The target is a DUF3006 family protein from Halobacteria, and the binder is an 88-residue minibinder.

Target sequence: MPETYTAVLDRFEESTAVLLLEQDGEQVEEMNVARDMLPRAGRHQDAIFELEISDETVSLRYREQDTEQRRTDAQSRFDRLSTELPDERSGTE

Starting binder sequence: SYLAAAAAGADLSLFGGKGGISEYMEENPIEDPELLKILKAIRETFRRFVRTGEEEDFKRLHELLRQAGEREPELRPFYDAFVAHMRQ

Predicted starting complex, target first:
Amino acid sequence: MPETYTAVLDRFEESTAVLLLEQDGEQVEEMNVARDMLPRAGRHQDAIFELEISDETVSLRYREQDTEQRRTDAQSRFDRLSTELPDERSGTE
Amino acid sequence: SYLAAAAAGADLSLFGGKGGISEYMEENPIEDPELLKILKAIRETFRRFVRTGEEEDFKRLHELLRQAGEREPELRPFYDAFVAHMRQ
Repeated sequence: MPETYTAVLDRFEESTAVLLLEQDGEQVEEMNVARDMLPRAGRHQDAIFELEISDETVSLRYREQDTEQRRTDAQSRFDRLSTELPDERSGTE
Repeated sequence: SYLAAAAAGADLSLFGGKGGISEYMEENPIEDPELLKILKAIRETFRRFVRTGEEEDFKRLHELLRQAGEREPELRPFYDAFVAHMRQ
């Protein structure tokens, strides 16, 4: 049975890409892969991939729409919380 | 405030973008083990926030960044930018 994860590119260390593996909404593992194993469109920080691991293959598929959506959602939530929960205002002012 | 404007860009750049905490960690040896723990926690909490959007993760980022700026003066501008963004 293939194992599937969401993998997020965290950083490059020379020719190595460090991926953070997620399952069921939680970070469960780190995985190092060669930079060249990543599709070129996904060779940037925060790129999201679908990772499939089977007995015979390991594959990474870049999820461009998920990448853009997660970033947009994160920015929106960050901005909203910045307004609602200011350190200086104590949440009431 | 010009740092806060840059940090409010599309990349959430205080944490994961160019000139942010992740780049700082990559470019600078961190010899202070307690500072290293704080910075690793910032990186992890930022990734969780991007994944979850939870208020608790936002509050955690704020507190960790405050601790980093107190411990290492060179990191104080990151905290100041975060607070400046909150004052909008």

Every structure and every binding effect described here is a computational inference, not an experimental observation.

## M86Q, on helix 5

We begin on the binder's helix 5, with the mutation M86Q. It is computed to be roughly neutral, so the starting design remains the parent sequence. In the parent, M86 packs against the target's S82 and D87. Q86 packs against the same two residues. Methionine and glutamine are similar in length, and both target neighbors are polar, which may be why a polar side chain is tolerated here without bringing any computed gain.

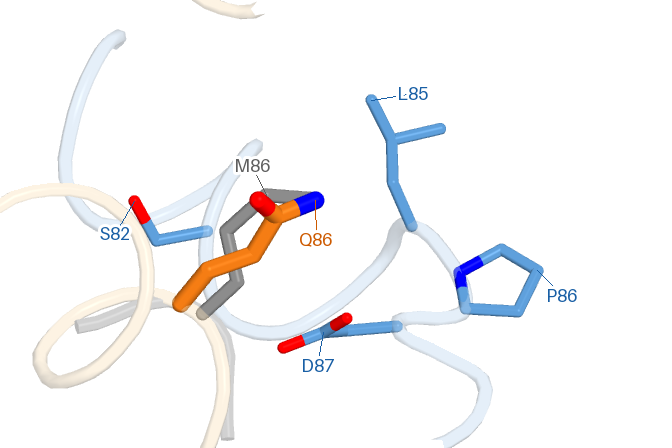
Close-up of M86Q, with the old side chain in gray, the new one in orange and the target's S82, L85, P86 and D87 in blue. Here and below, any dashes link polar atoms that lie close in one sampled model; the discussion ignores those that don't recur across predictions.

## L12R/E54A, in two loops

Next come two mutations together, L12R and E54A, each in a loop of the binder. The variant is expected to hurt binding badly, and the parent sequence stays as it was. In the parent, L12 packs on the target's R71, A74, Q75 and F78, while E54 only grazes the target's L81. For the variant, the model finds no binding arrangement it can trust, so there are no new contacts to read. One plausible factor is charge: R12 would bring a positive side chain toward the target's R71, where a greasy one had been. Still, the two mutations arrive together, and this variant alone can't divide the blame.

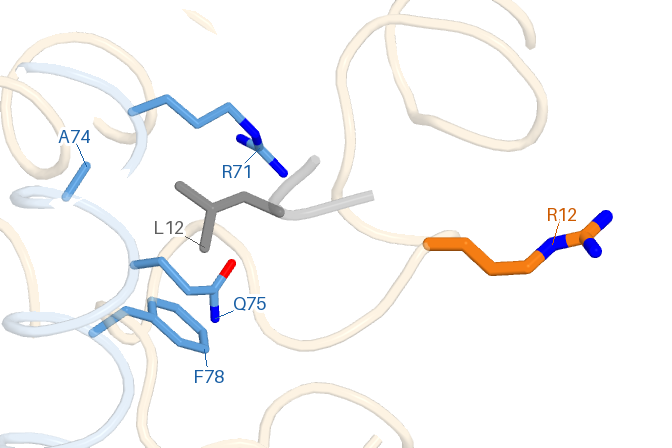
Close-up of L12R, with the variant laid onto the earlier design's pose, near the target's R71, A74, Q75 and F78.

## V50M, on helix 3

Now we move to helix 3 of the binder, where V50 becomes methionine. V50M is computed to be favorable, and it is carried forward into the parent sequence. The old valine packs on the target's R70 and A74. The new methionine keeps both and also reaches the target's R71. A longer nonpolar side chain can cover more of this surface, including the carbon-rich stretches of the arginines, and that probably accounts for the gain. There is a small cost nearby: the binder's R51 no longer packs on the target's E26.

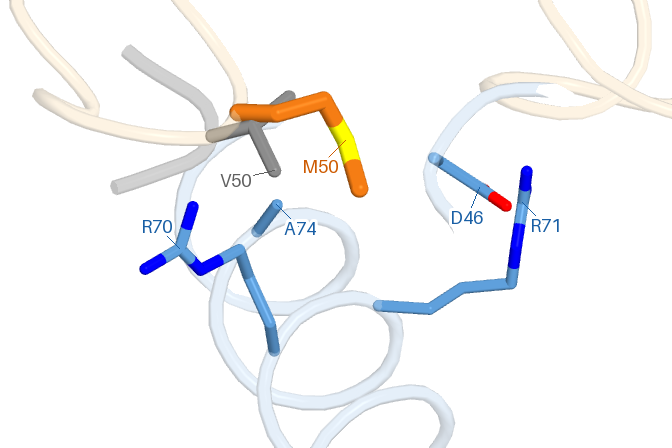
Close-up of V50M, with the target's D46, R70, R71 and A74.

## K18Q/F58Y, in a loop and on helix 4

Two mutations again: K18Q in a binder loop, and F58Y on helix 4. Together they are expected to help, and both enter the parent sequence. Residue 18 has no lasting contact with the target before or after the change. Residue 58 is easier to read. F58 packs on the target's F78, L81, S82 and L85; Y58 keeps all four and adds a hydrogen bond to S82. A tyrosine offers the same aromatic ring plus a polar hydroxyl, which suits a greasy patch with a serine in it. That makes F58Y the likelier source of the gain, but the pair was never separated.

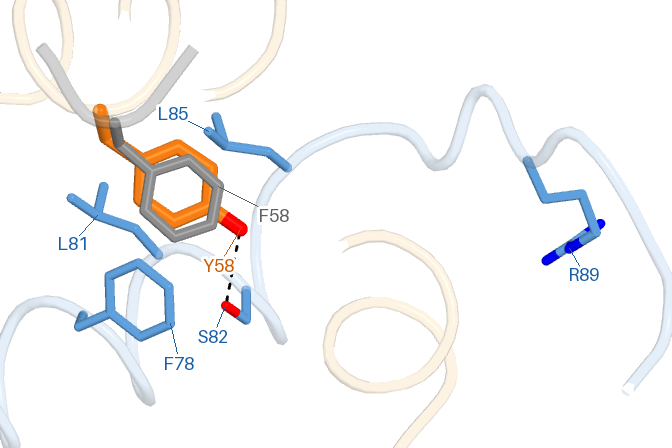
Close-up of F58Y, with the target's F78, L81, S82, L85 and R89.

## L12S, in the first loop

Back to the loop, and to position 12, this time with a single mutation: L12S. The variant is computed to be strongly unfavorable, and the parent sequence keeps its leucine. L12 packs on the target's A74, Q75 and F78. With S12, the model again gives no dependable pose. Serine is small and polar, so it can't replace the nonpolar surface that leucine offers to A74 and F78. Because nothing else changes here, the computed loss belongs to this position.

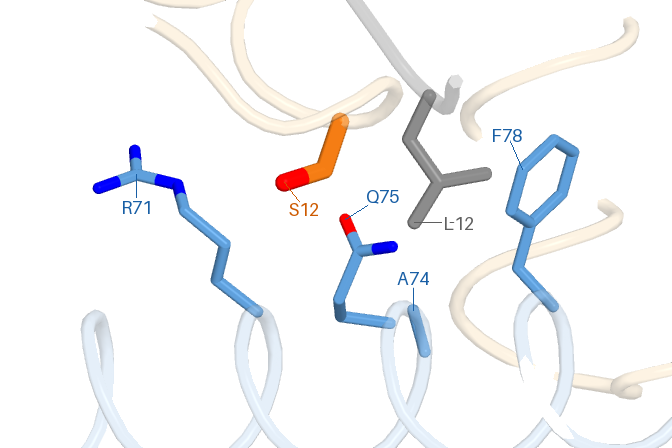
Close-up of L12S, with the target's R71, A74, Q75 and F78.

## M50D, on helix 3

What happens if the methionine at position 50 becomes an aspartate? M50D is expected to hurt, and M50 stays in the parent sequence. M50 packs on the target's R71 and A74. D50 gives up both, packs on the target's R70 instead, and sits near the target's D46, another negative charge. One might hope that an acid would profit from the arginines nearby, yet no salt bridge appears in the model. The lost nonpolar packing and the like charge are the probable reasons. Elsewhere, the binder's R47 gains packing on the target's V8, which evidently doesn't make up the difference.

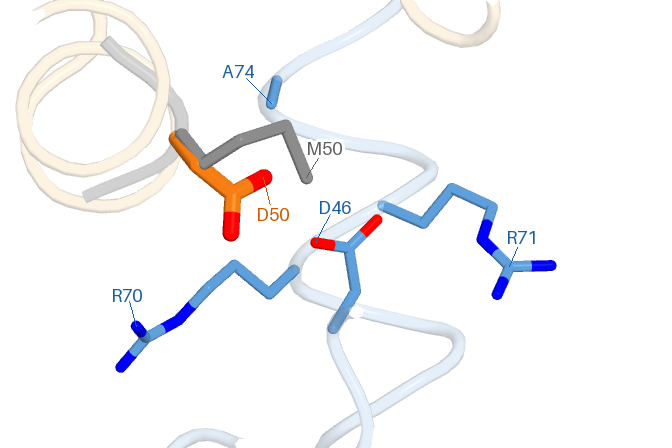
Close-up of M50D, with the target's D46, R70, R71 and A74.

## R51A, on helix 3

One residue along the same helix, we cut an arginine back to alanine: R51A. This is computed to be strongly unfavorable, and the parent sequence keeps R51. The arginine does several jobs at once. It packs on the target's E22, forms a salt bridge with the target's E26, and its side chain hydrogen-bonds to the backbone of the target's G25. A51 has no stable contact with the target at all. Alanine is short and uncharged, so it leaves two acidic target residues without a partner, which likely explains the size of the drop. The binder's D11 also loses its packing on the target's Q75.

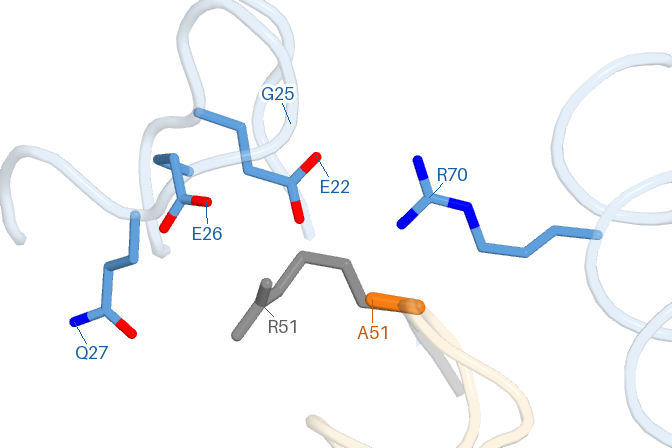
Close-up of R51A, with the target's E22, G25, E26, Q27 and R70.

## F15Y, in the first loop

In the binder's first loop, F15 becomes tyrosine. F15Y is expected to help, and it joins the parent sequence. Oddly, the residue's own contact doesn't change: F15 packs on the target's F78, and so does Y15. The differences lie elsewhere. The backbone of the binder's A10 now hydrogen-bonds to the target's Q75, the backbone of G16 to the target's Q45, and the binder's R43 forms a salt bridge with the target's D10. On the other side of the ledger, R51 loses its salt bridge with the target's E26, and D11 its packing on Q75. The contacts don't show how one added hydroxyl would lead to all this, so the cause stays open.

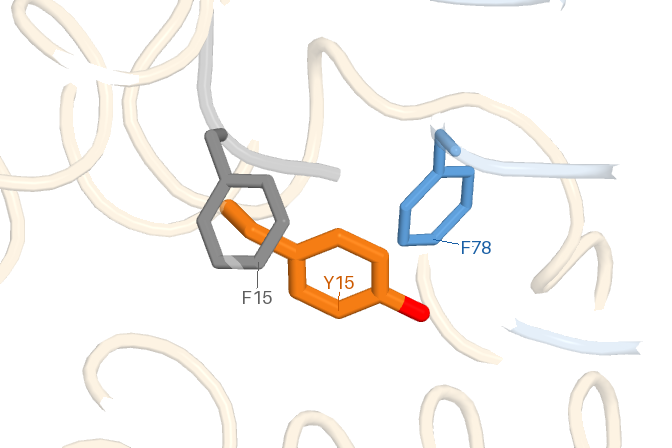
Close-up of F15Y, with the target's F78.

## V83K, on helix 5

On helix 5 we try V83K. The variant is computed to be about level with the parent sequence, which therefore doesn't change. V83 has no settled contact with the target. K83 reaches the target's R89 and packs on it, but both side chains are positively charged. A new contact that comes with like-charge repulsion may simply cancel itself out, which would fit the flat result.

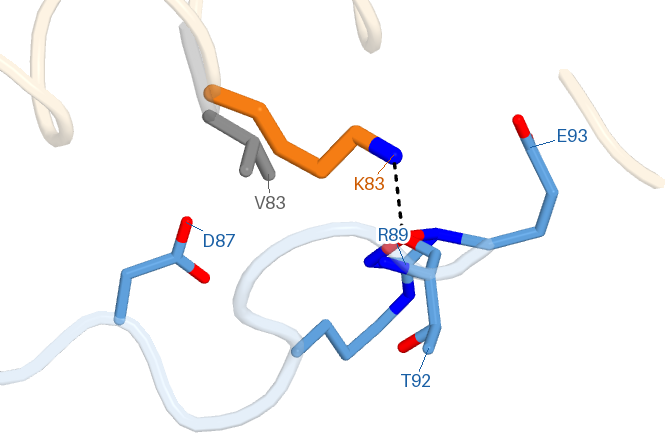
Close-up of V83K, with the target's D87, R89, T92 and E93.

## R43H/Y58V, on helices 3 and 4

Here two binder positions change at once: R43H on helix 3 and Y58V on helix 4. The pair is expected to hurt severely, and neither mutation is kept. R43 forms a salt bridge with the target's D10; H43 still hydrogen-bonds to D10 and packs on it, but the salt bridge is gone. Y58 packs on the target's F78, L81, S82 and L85 and hydrogen-bonds to S82; V58 holds on to only F78 and L81. The binder's Y15 also loses its packing on F78. Valine is smaller than tyrosine and has no hydroxyl, so lost contact at 58 is a reasonable suspect, but this variant doesn't tell us how the damage is shared.

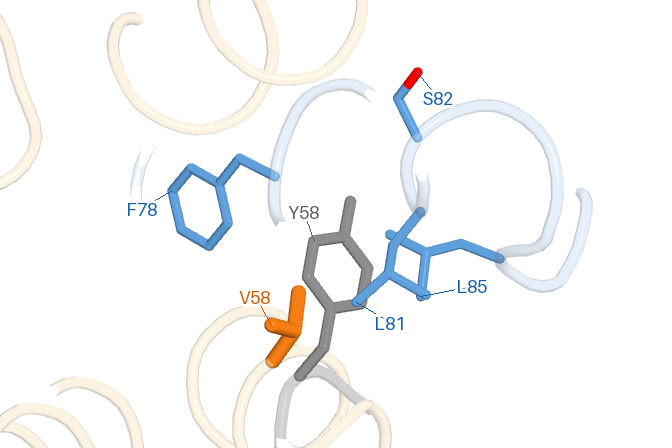
Close-up of Y58V, with the target's F78, L81, S82 and L85.

## G19E, in the first loop

Next, a glycine in the binder's first loop becomes glutamate: G19E. The variant is computed to be strongly unfavorable, and G19 remains. The glycine itself makes no steady contact with the target, and E19 does little more than touch the target's Q45 and R71. Yet the whole pose shifts. The binder's L12 stops packing on the target's A74, and the backbones of A10 and L12 lose their hydrogen bonds to Q75. L14 takes over some of that ground, packing on A74 and Q75 with its own backbone bond to Q75. A bulky, charged side chain in place of none probably disturbs how this loop sits.

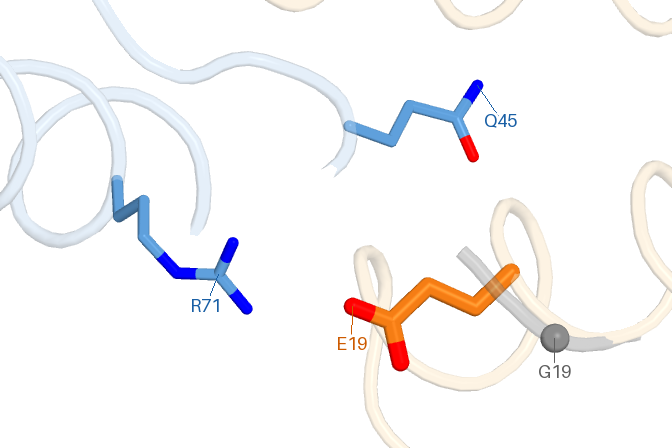
Close-up of G19E, with the target's Q45 and R71.

## L12Y/R43E, in the first loop and on helix 3

Position 12 returns, now as L12Y, together with R43E on helix 3. This variant too is expected to hurt badly, and the parent sequence stands. L12 packs on the target's A74, Q75 and F78, with a backbone hydrogen bond to Q75, while R43 holds its salt bridge with the target's D10. In the variant, neither new residue can be placed with confidence. R43E reverses a charge that had been paired with an acid, and that alone could be costly; L12Y puts a larger, partly polar side chain where leucine fits. The two effects can't be told apart here.

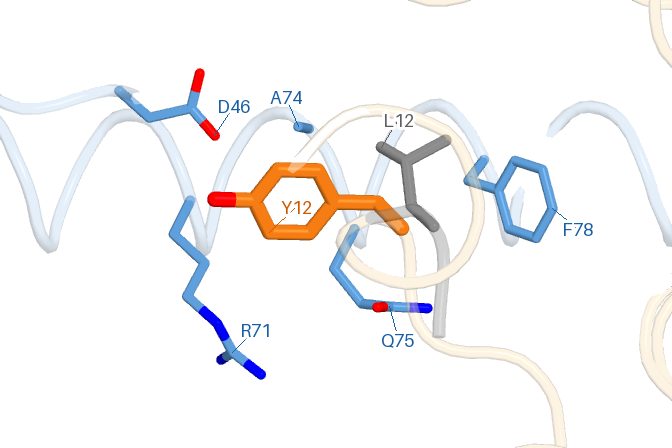
Close-up of L12Y, with the target's D46, R71, A74, Q75 and F78.

## G16E, in the first loop

Another glycine of the same loop is now replaced, with G16E. It is computed to be strongly unfavorable, so G16 stays in the parent sequence. In the parent, the backbone of G16 hydrogen-bonds to the target's Q45. E16 loses that bond and gains a salt bridge with the target's R71, but it also lies close to the target's D46, a like charge. Around it, A10 loses its backbone bond to the target's Q75, and Y15 its packing on F78. One new salt bridge seems not to repay a loop that has lost several of its contacts.

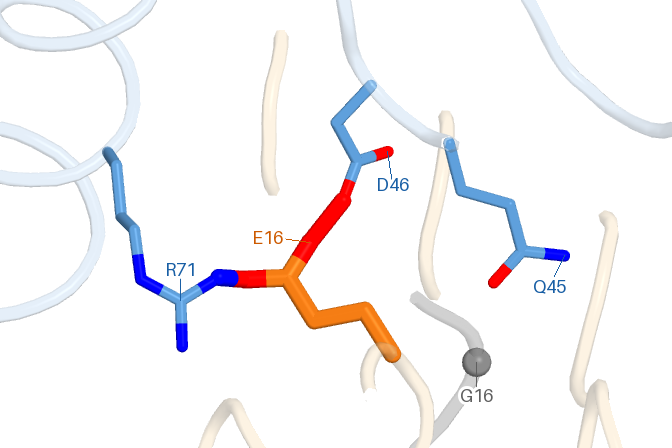
Close-up of G16E, with the old binder laid onto the new pose, near the target's Q45, D46 and R71.

## F46Y, on helix 3

On helix 3, F46 becomes tyrosine. F46Y is computed to be favorable, and the parent sequence takes it on. F46 hardly meets the target's D46, which happens to share its number. Y46 packs on that aspartate and hydrogen-bonds to it. A purely nonpolar ring has little to offer an acidic residue, whereas tyrosine's hydroxyl can bond with it, and this is the likely source of the gain.

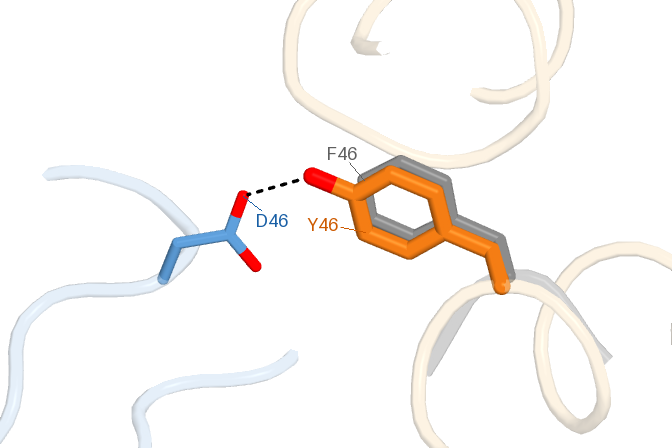
Close-up of F46Y, with the target's D46.

## R47W, on helix 3

The neighboring arginine is tested with R47W. The variant is expected to hurt severely, and R47 is retained. R47 packs on the target's D10 and L20 and forms salt bridges with D10 and D46. W47 keeps only the packing on L20. Tryptophan is large and aromatic but carries no charge, so two target acids lose their partner, and the extra bulk doesn't appear to compensate.

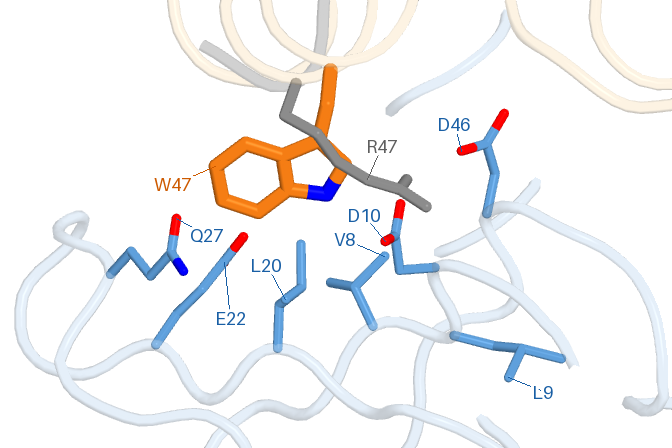
Close-up of R47W, with the target's V8, L9, D10, L20, E22, Q27 and D46.

## Y58E, on helix 4

Position 58 comes back, alone this time, as Y58E. The mutation is computed to be strongly unfavorable, and Y58 stays. The tyrosine packs on the target's F78, L81, S82 and L85 and hydrogen-bonds to S82. E58 still packs on F78 and L81 but loses the rest. A charged, non-aromatic side chain is a poor match for this largely greasy patch, which plausibly explains the result.

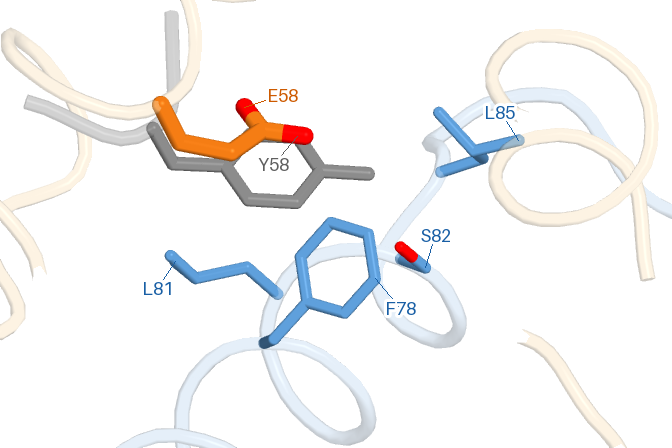
Close-up of Y58E, with the target's F78, L81, S82 and L85.

## D11N/R47K, in the first loop and on helix 3

Finally, D11N in the loop is paired with R47K on helix 3. Together they are computed to make almost no difference, and the parent sequence is left alone. Residue 11 only brushes the target's Q75, as aspartate or as asparagine. K47 keeps the packing on the target's D10 and L20 and the salt bridge with D46, but gives up the one with D10. Lysine preserves the positive charge, which may be why the pair holds level.

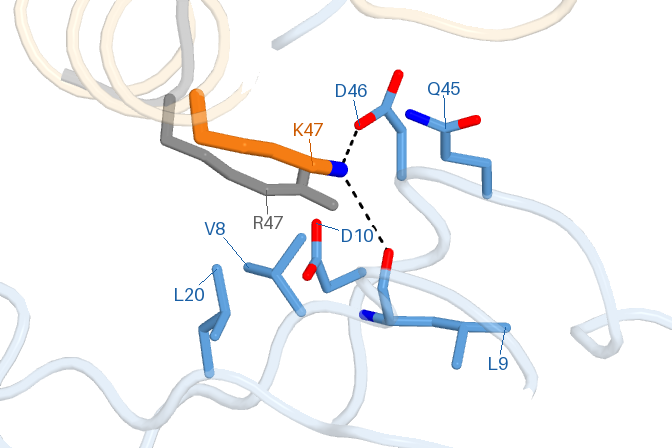
Close-up of R47K, with the target's V8, L9, D10, L20, Q45 and D46.

The best design is therefore the parent sequence as it stood after F46Y. It carries F15Y, K18Q, F46Y, V50M and F58Y, and is predicted to bind far better than the starting design.

Final binder sequence: SYLAAAAAGADLSLYGGQGGISEYMEENPIEDPELLKILKAIRETYRRFMRTGEEEDYKRLHELLRQAGEREPELRPFYDAFVAHMRQ

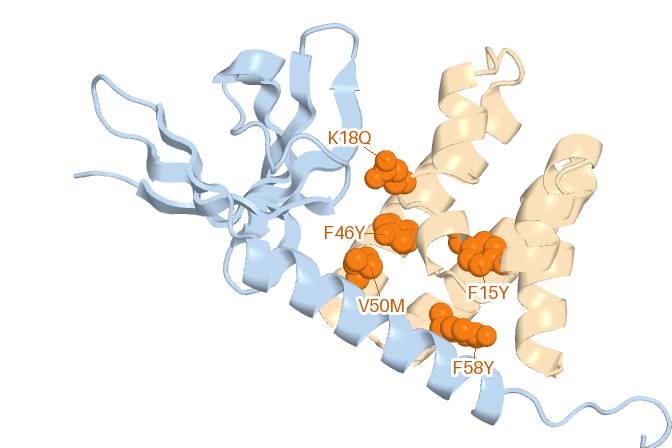
The whole final complex, with the target in pale blue, the binder in pale orange, and the side chains that differ from the start as orange spheres.

## What this target wants from a binder

The predictions favor a binder that treats this surface as two neighboring zones. The first is greasy, built around the target's A74, F78, L81 and L85. Here position 12 wants leucine: serine alone is computed to be ruinous, and arginine and tyrosine fare just as badly, though each came with a second mutation. Position 58 wants an aromatic ring, preferably tyrosine, which can also bond to S82; glutamate fails there on its own. Position 50 favors a long nonpolar side chain, with methionine ahead of valine and aspartate behind. Tyrosine is also favored at position 15, for reasons the contacts leave unclear.

The second zone is acidic, formed by the target's D10, E22, E26 and D46. It calls for positive charge on the binder's helix 3. R51 looks essential when compared with alanine. Position 47 needs its charge more than its exact shape, since lysine seems tolerable and tryptophan does not. R43 probably helps by pairing with D10, but it was only ever changed in company. At position 46, tyrosine's bond to D46 is preferred over plain phenylalanine.

The things to avoid follow from this: acidic side chains facing the target's acids, small or charged replacements in the greasy zone, and glutamate at the loop glycines 16 and 19, where the backbone's fit seems to matter. Positions 83 and 86 look more forgiving, so changes there are expected to matter less.